# Mutating a minibinder against a YlbF family regulator

The target was a YlbF family regulator from a Syntrophomonadaceae bacterium.

Target sequence: MSTNPYDNAHELSRSILQSEIFNNYLQTKKELDRKPASRDKVLEFRNRQMVVNRAHVTGEEVPADFIRQLSLDFAKLNQEKDIAAFFNAEAEFINMFNDIQEIIRQSIDKVLSE

Starting binder, the first template: NAYIELLEDTVNSALSTVLFLEAKKEHVEENSPPDDPKAKKIIKKLDAEIEEAEKKYYKFLRRLQAAIEADEQ

Folding the sequences together gives this model.
């Protein structure tokens, strides 16, 4: 086992790519991509999320009805098995990836802030 | 840019979490009597979860915006 940080980073990357979480995410994405109608629903939902994101960056207000409709649409999309599986797997992968980055950041922050 | 795409996915996933929690809170409020102690406890927990989810959402949104601006230069 290497003590070299660069070698360990490559091993970490390999373990992420070999993980059940990442491979499940890839599998659900493939299943979704094979169903154009479902994939298009997800893309349309994502586009509406991007409208909200841009408004928050620019300071524009988003109408409450728009937010409420997004919440209802998210719930409706999660009733479709392949879409729900994709959303859940994506969130789990994103959480794992961000948790790993936070472990590294906090370790360094702890030393530098002492 | 694959990094920007991953950040977009992160921001959108974080927003979905906020939307889910807010809908859950609204459901409790609409289906509970005024001053119900059980509902108040649930809402207090949801408020804490929403606050945490919003912090993550805005954190990632700020990172995305910074990455877009850096890429444009």
């Amino acid at each position: 086992m290497s003590t070299n940080p660069y070698d360990n980073a490559h091993e970490l990357s390999r373990s992420i790519l070999q993980s059940e979480i990442f491979n499940n995410y890839l599998q659900t994405k493939k299943e979704l991509d094979r169903k154009p109608a479902s994939r298009d629903k997800v893309l349309e939902f994502r586009n509406r999320q991007m409208v909200v994101n841009r408004a928050h960056v620019t300071g524009e207000e988003v109408p409450a009805d728009f937010i409420r409709q997004l919440s209802l649409d998210f719930a409706k999309l999660n009733q479709e098995k392949d879409i729900a599986a994709f959303f859940n797997a994506e969130a789990e992968f994103i959480n794992m990836f961000n948790d790993i980055q936070e472990i590294i950041r906090q370790s360094i922050d702890k030393v530098l802030s002492e | 840019n694959a990094y920007i795409e991953l950040l977009e996915d992160t921001v959108n996933s974080a927003l979905s979490t906020v939307l889910f929690l807010e809908a859950k809170k609204e459901h409790v409020e609409e289906n509970s009597p005024p001053d119900d102690p059980k509902a108040k406890k649930i809402i207090k927990k949801l408020d804490a979860e929403i606050e945490e989810a919003e912090k993550k959402y805005y954190k990632f949104l700020r990172r995305l915006q910074a990455a877009i601006e850096a890429d444009e230069q």

All structures and binding outcomes here were computed, and none was measured experimentally.

## Round 1: Phe60His

Phe60, on the binder's second helix, rested against target Asn98. With histidine there, predicted affinity was essentially unchanged, and the template stayed. His60 only grazed Asn98, suggesting that the original contact contributed little.

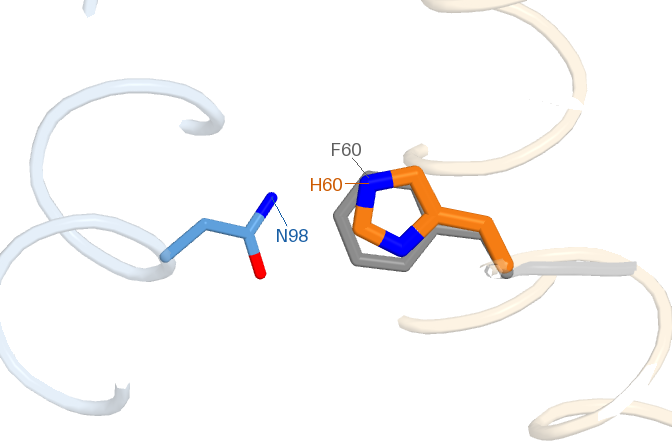
Phe60His beside target Asn98, with the old side chain in gray, the new one in orange and target residues in blue. In every panel, a dashed line is a polar contact in that particular model; the text follows the consensus of the predictions, so the two can differ.

## Round 2: Asp9Glu and Leu61Asn

Binder Asp9, on the first helix, lay near the like-charged target Glu90, while Leu61 nestled against target Asn53, His56 and Val57. The modelled interface deteriorated sharply, and both mutations were dropped. Glu9 preserved the charge conflict. Asn61 hydrogen-bonded to the Asn53 backbone but lost His56 and Val57, so reduced nonpolar packing may have been responsible.

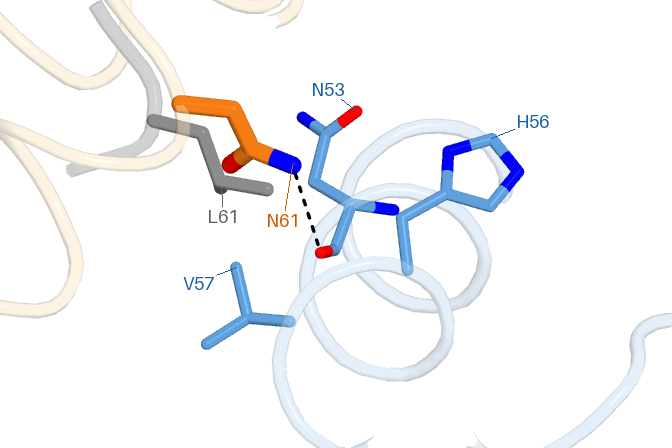
Leu61Asn with target Asn53, His56 and Val57.

## Round 3: Leu6Met and Leu15Ala

On the binder's first helix, Leu6 touched target Phe97, and Leu15 touched target Gln49 and Val52. Predicted affinity was much lower for the pair, which was discarded. Met6 additionally reached target Phe93, but Ala15 lost Val52 and hardly met Gln49. A gap left by the small alanine is a plausible, untested cause.

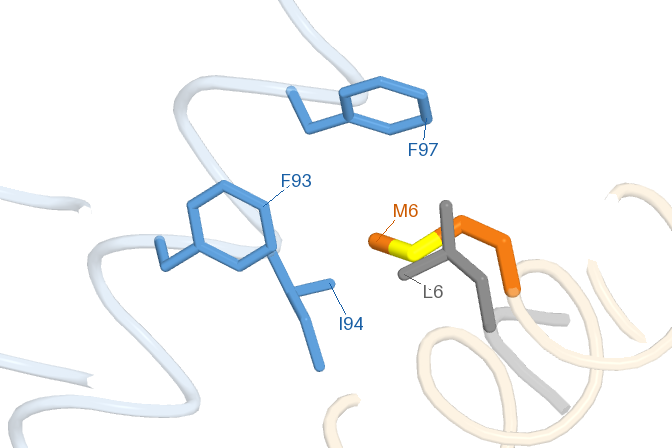
Leu6Met with target Phe93, Ile94 and Phe97.

## Round 4: Glu30Lys and Phe60Gly

Binder Glu30 brushed target Arg68, and Phe60 leaned on target Asn98. Together, the mutations were predicted to impair binding and were not kept. Neither new residue held a stable target contact, although binder Lys59 gained a salt bridge to target Glu102. Lysine might have been repelled by Arg68, or glycine might have loosened the helix.

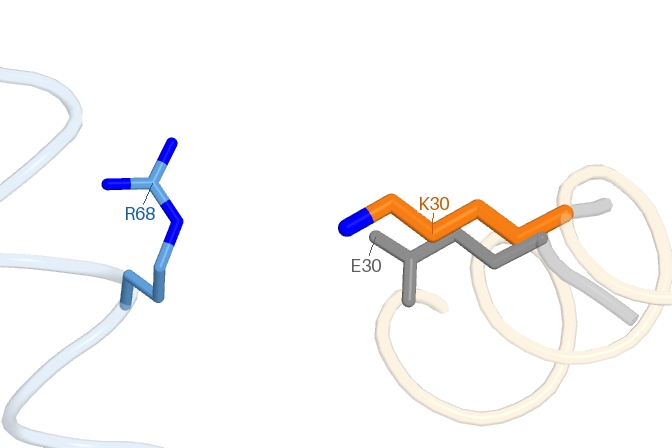
Glu30Lys near target Arg68.

## Round 5: Leu15Ala and Tyr57Arg

Binder Leu15 sat against target Gln49 and Val52, while Tyr57 both packed against and hydrogen-bonded to target Asn53 and His56. This pair made the modelled interface deteriorate greatly, so the template stood. The binder could not be placed reliably, leaving no new contacts to interpret. Removing neighboring leucine and tyrosine contacts together may have cost too much packing.

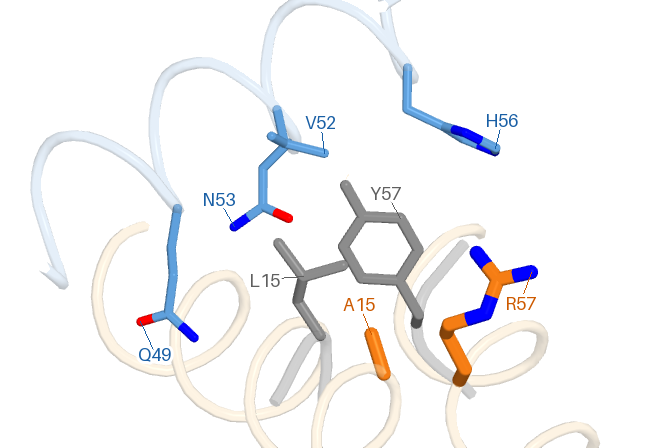
Tyr57Arg and Leu15Ala with target Gln49, Val52, Asn53 and His56.

## Round 6: Leu61Phe

Binder Leu61 covered target Asn53, His56 and Val57. Phenylalanine gave far lower predicted affinity and was rejected. It touched the same residues, but binder Gln65 lost contact with Val57. The bulkier ring perhaps wedged the helices apart, which would make shape as important here as hydrophobicity.

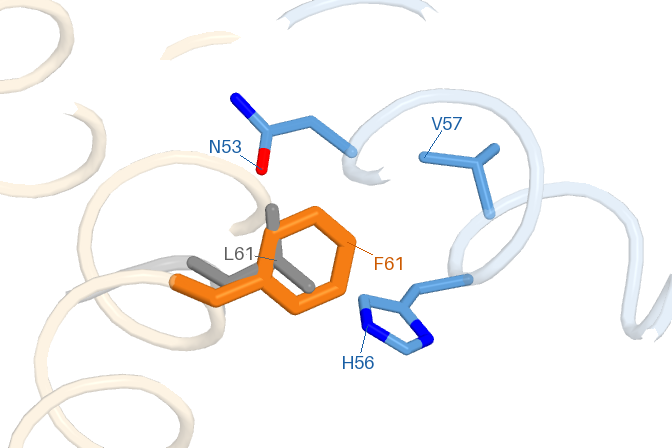
Leu61Phe with target Asn53, His56 and Val57.

## Round 7: Ser13Asn

Ser13, on the binder's first helix, made only glancing contact with target Arg46, Ala91 and Ile94. The modelled interface was about as good afterward, and serine stayed. Asn13 settled against Ala91, but a polar amide probably gained little from a nonpolar neighbor.

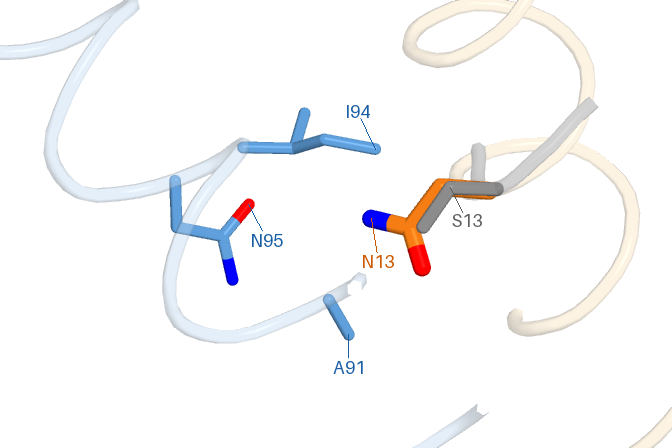
Ser13Asn with target Ala91, Ile94 and Asn95.

## Round 8: Tyr57Gln

Binder Tyr57 supplied packing and hydrogen bonds to target Asn53 and His56. Glutamine was predicted to impair binding severely and was not adopted. No dependable binding arrangement emerged. Since glutamine can also form hydrogen bonds, tyrosine's broad, rigid ring was probably important, consistent with the earlier arginine variant.

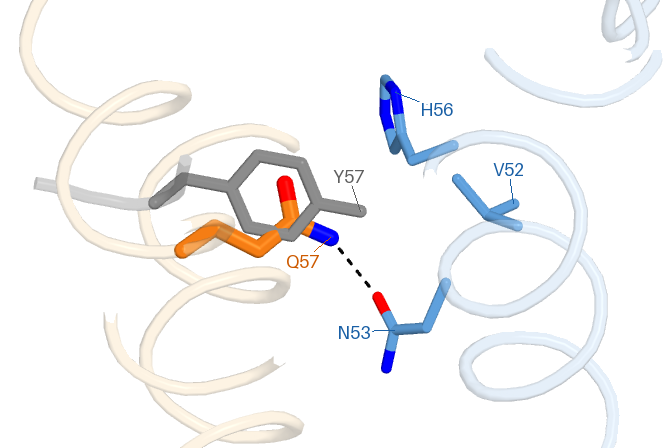
Tyr57Gln with target Val52, Asn53 and His56.

## Round 9: Ser16Ala and Leu61Gln

Binder Ser16 hydrogen-bonded to target Gln49 and touched Phe74, while Leu61 lay across target Asn53, His56 and Val57. Predicted affinity was substantially lower, and neither mutation was retained. Ala16 kept Phe74 but lost the hydrogen bond. Gln61 bonded to the Asn53 backbone without reproducing leucine's packing, and binder Gln65 again left Val57. Either mutation could have contributed.

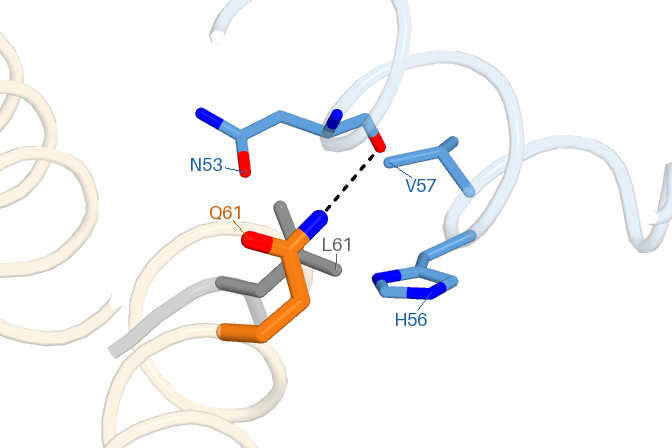
Leu61Gln with target Asn53, His56 and Val57.

## Round 10: Leu15Phe

Binder Leu15 fitted against target Gln49 and Val52. The modelled interface deteriorated with phenylalanine, so leucine remained. Phe15 kept Val52 but lost Gln49. Taken with the alanine variants, this suggested a space best filled by a medium-sized aliphatic side chain.

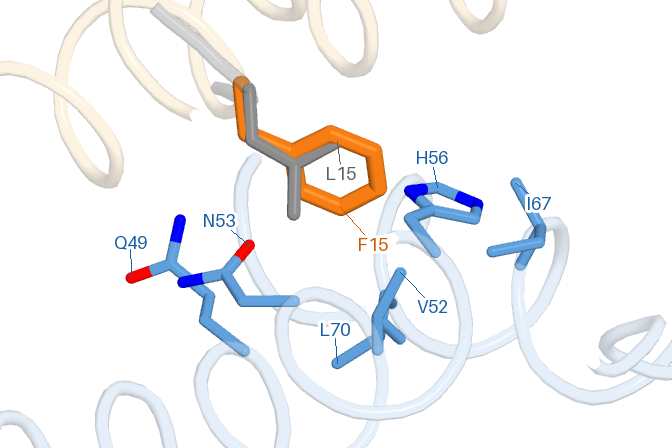
Leu15Phe with target Gln49, Val52, Asn53, His56, Ile67 and Leu70.

## Round 11: Ser16Asp

Binder Ser16 met target Phe74 and formed a hydrogen bond with Gln49. Aspartate was predicted to improve binding, and this design became the template. Asp16 preserved both interactions and added a salt bridge to target Arg46, which apparently outweighed having the negative target Glu90 nearby.

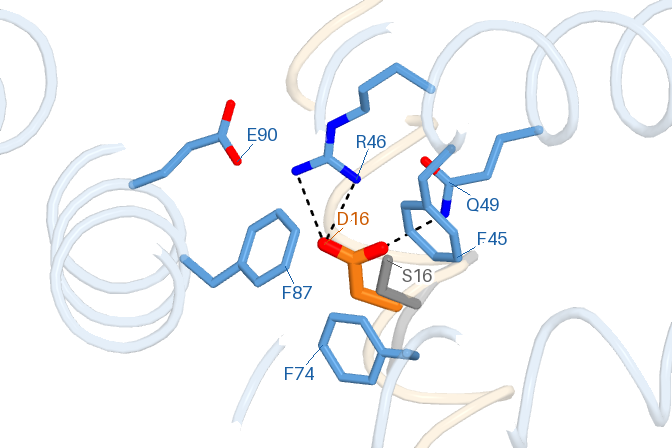
Ser16Asp with target Phe45, Arg46, Gln49, Phe74, Phe87 and Glu90.

## Round 12: Val11Phe and Leu19Phe

Binder Val11 skimmed target Asn53. Leu19 was lodged against target Phe45, Leu70 and Ser71, with a backbone hydrogen bond to Ser71. Predicted affinity was far lower than the template's, and the pair was abandoned. The binder's placement became uncertain. Crowding by either ring was possible, but there were no reliable contacts to confirm it.

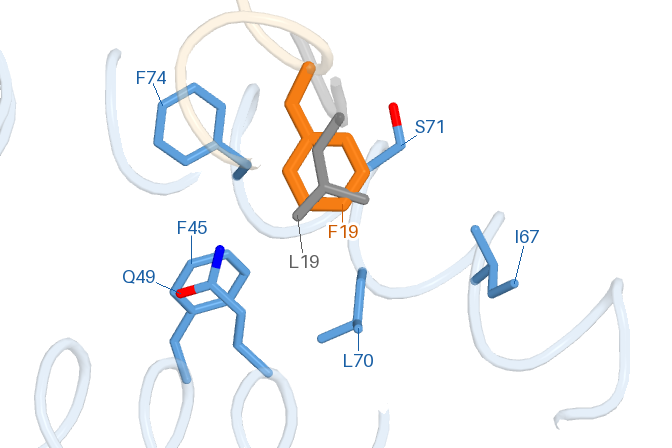
Leu19Phe with target Phe45, Gln49, Ile67, Leu70, Ser71 and Phe74.

## Round 13: Glu8Ser and Phe60Met

Binder Glu8 contacted target Met50, and Phe60 contacted target Asn98. The mutations had little predicted effect on binding, leaving the template in place. Ser8 scarcely reached Met50, and Met60 had no persistent partner. Both original contacts therefore seemed dispensable.

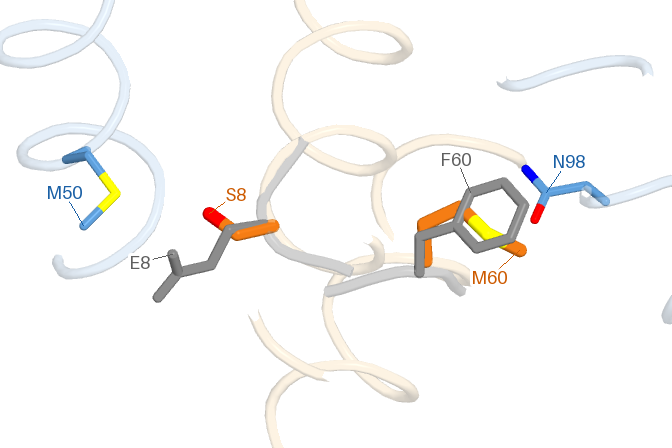
Phe60Met and Glu8Ser with target Met50 and Asn98.

## Round 14: Asp16Asn and Glu26Tyr

Binder Asp16 formed a salt bridge with target Arg46 and also engaged Gln49 and Phe74, while Glu26 formed one with target Arg68. The modelled interface held roughly level, and the template was retained.

Both salt bridges disappeared, but Asn16 kept Gln49 and Phe74 and removed the charge conflict with target Glu90. Tyr26 spread over target Arg68, Ser71 and Leu72, and binder Glu22 gained a hydrogen bond to Ser71. These gains may have balanced the losses.

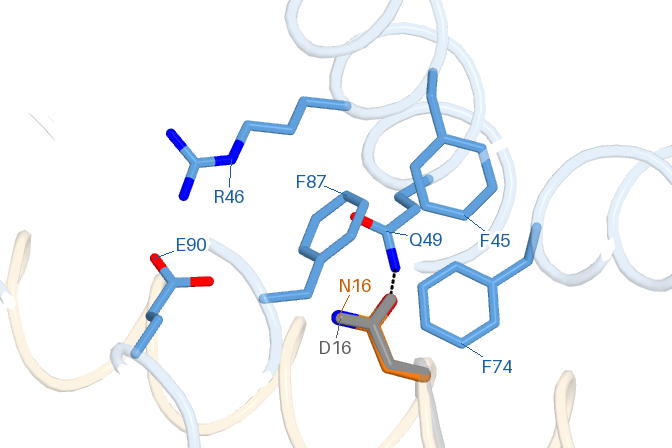
Asp16Asn with target Phe45, Arg46, Gln49, Phe74, Phe87 and Glu90.

## Round 15: Leu19Arg

Binder Leu19 sat among target Phe45, Leu70 and Ser71. Arginine made the modelled interface deteriorate markedly and was set aside. Arg19 touched only Ser71, without the former backbone hydrogen bond, and binder Glu26 lost its packing against target Arg68. A long, charged side chain probably suited this largely nonpolar pocket poorly.

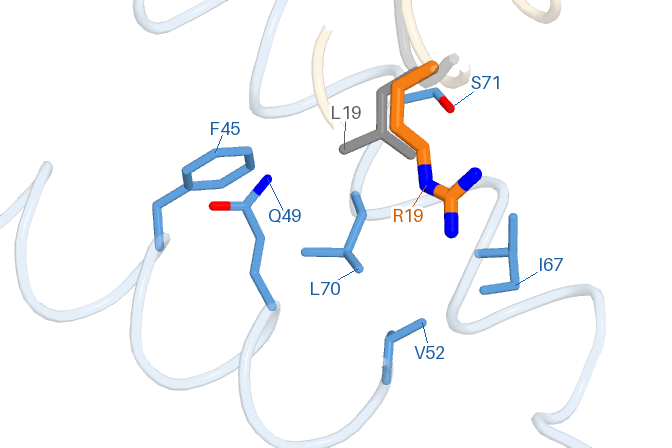
Leu19Arg with target Phe45, Gln49, Val52, Ile67, Leu70 and Ser71.

## Round 16: Asn12Phe and Ser13Val

Binder Asn12 touched target Arg46 and Gln49, hydrogen-bonded to Asn53 and made a backbone hydrogen bond with Gln49. Ser13 lightly met target Ala91 and Ile94. Predicted affinity was higher with the pair, which entered the template.

Phe12 gave up the Asn53 bond but kept the other contacts and added target Met50. Val13 fitted against target Glu90, Ala91 and Ile94, and binder Asp9 also reached Ile94. Greater nonpolar burial likely helped, though neither mutation was tested alone.

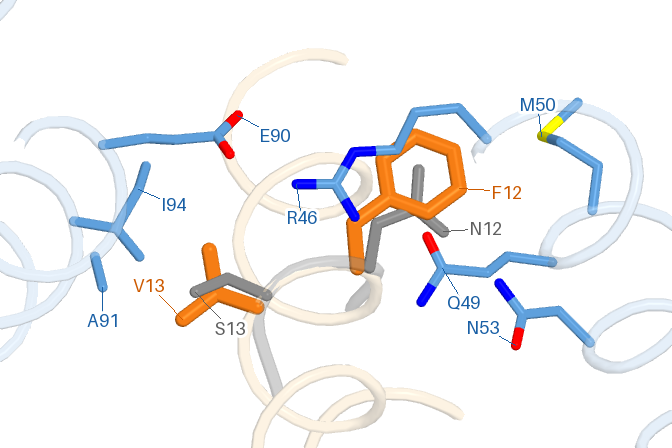
Asn12Phe and Ser13Val with target Arg46, Gln49, Met50, Asn53, Glu90, Ala91 and Ile94.

## The final design

The best design carried Asn12Phe, Ser13Val and Ser16Asp. Its interface was modelled with confidence, and its predicted affinity was far higher than the starting binder's.

Final sequence: NAYIELLEDTVFVALDTVLFLEAKKEHVEENSPPDDPKAKKIIKKLDAEIEEAEKKYYKFLRRLQAAIEADEQ

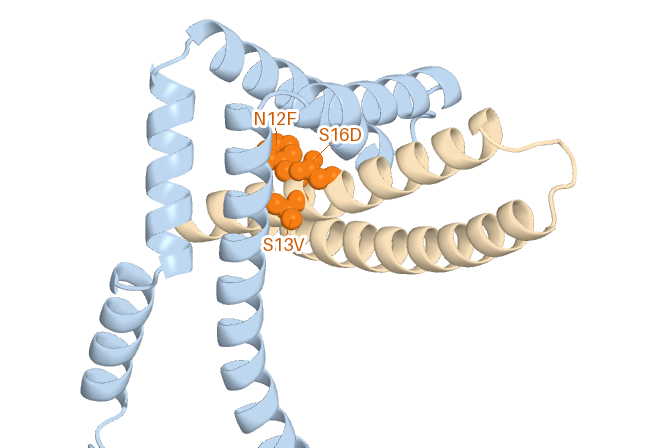
The final complex, with the target in pale blue, the binder in pale orange and side chains that differ from the start as orange spheres.

## What this target wants from a binder

The predictions favored a closely fitted core. This comprised binder Leu15 against target Gln49 and Val52, Leu19 in the pocket of target Phe45 and Leu70, Tyr57 against target Asn53 and His56, and Leu61 reaching target Val57.

Along the first helix, they favored aspartate at binder position 16, near target Arg46 and Gln49, although asparagine was tolerated alongside Tyr26. They also favored the combination of aromatic Phe12 beside target Met50 and small, nonpolar Val13 beside target Ala91 and Ile94. Binder positions 8 and 60 appeared more forgiving.

The clearest things to avoid, by prediction, were phenylalanine at binder position 15 or 61, arginine at 19 and glutamine in place of Tyr57. Alanine at 15 and polar amides at 61 were also suspect, though tested only alongside other mutations.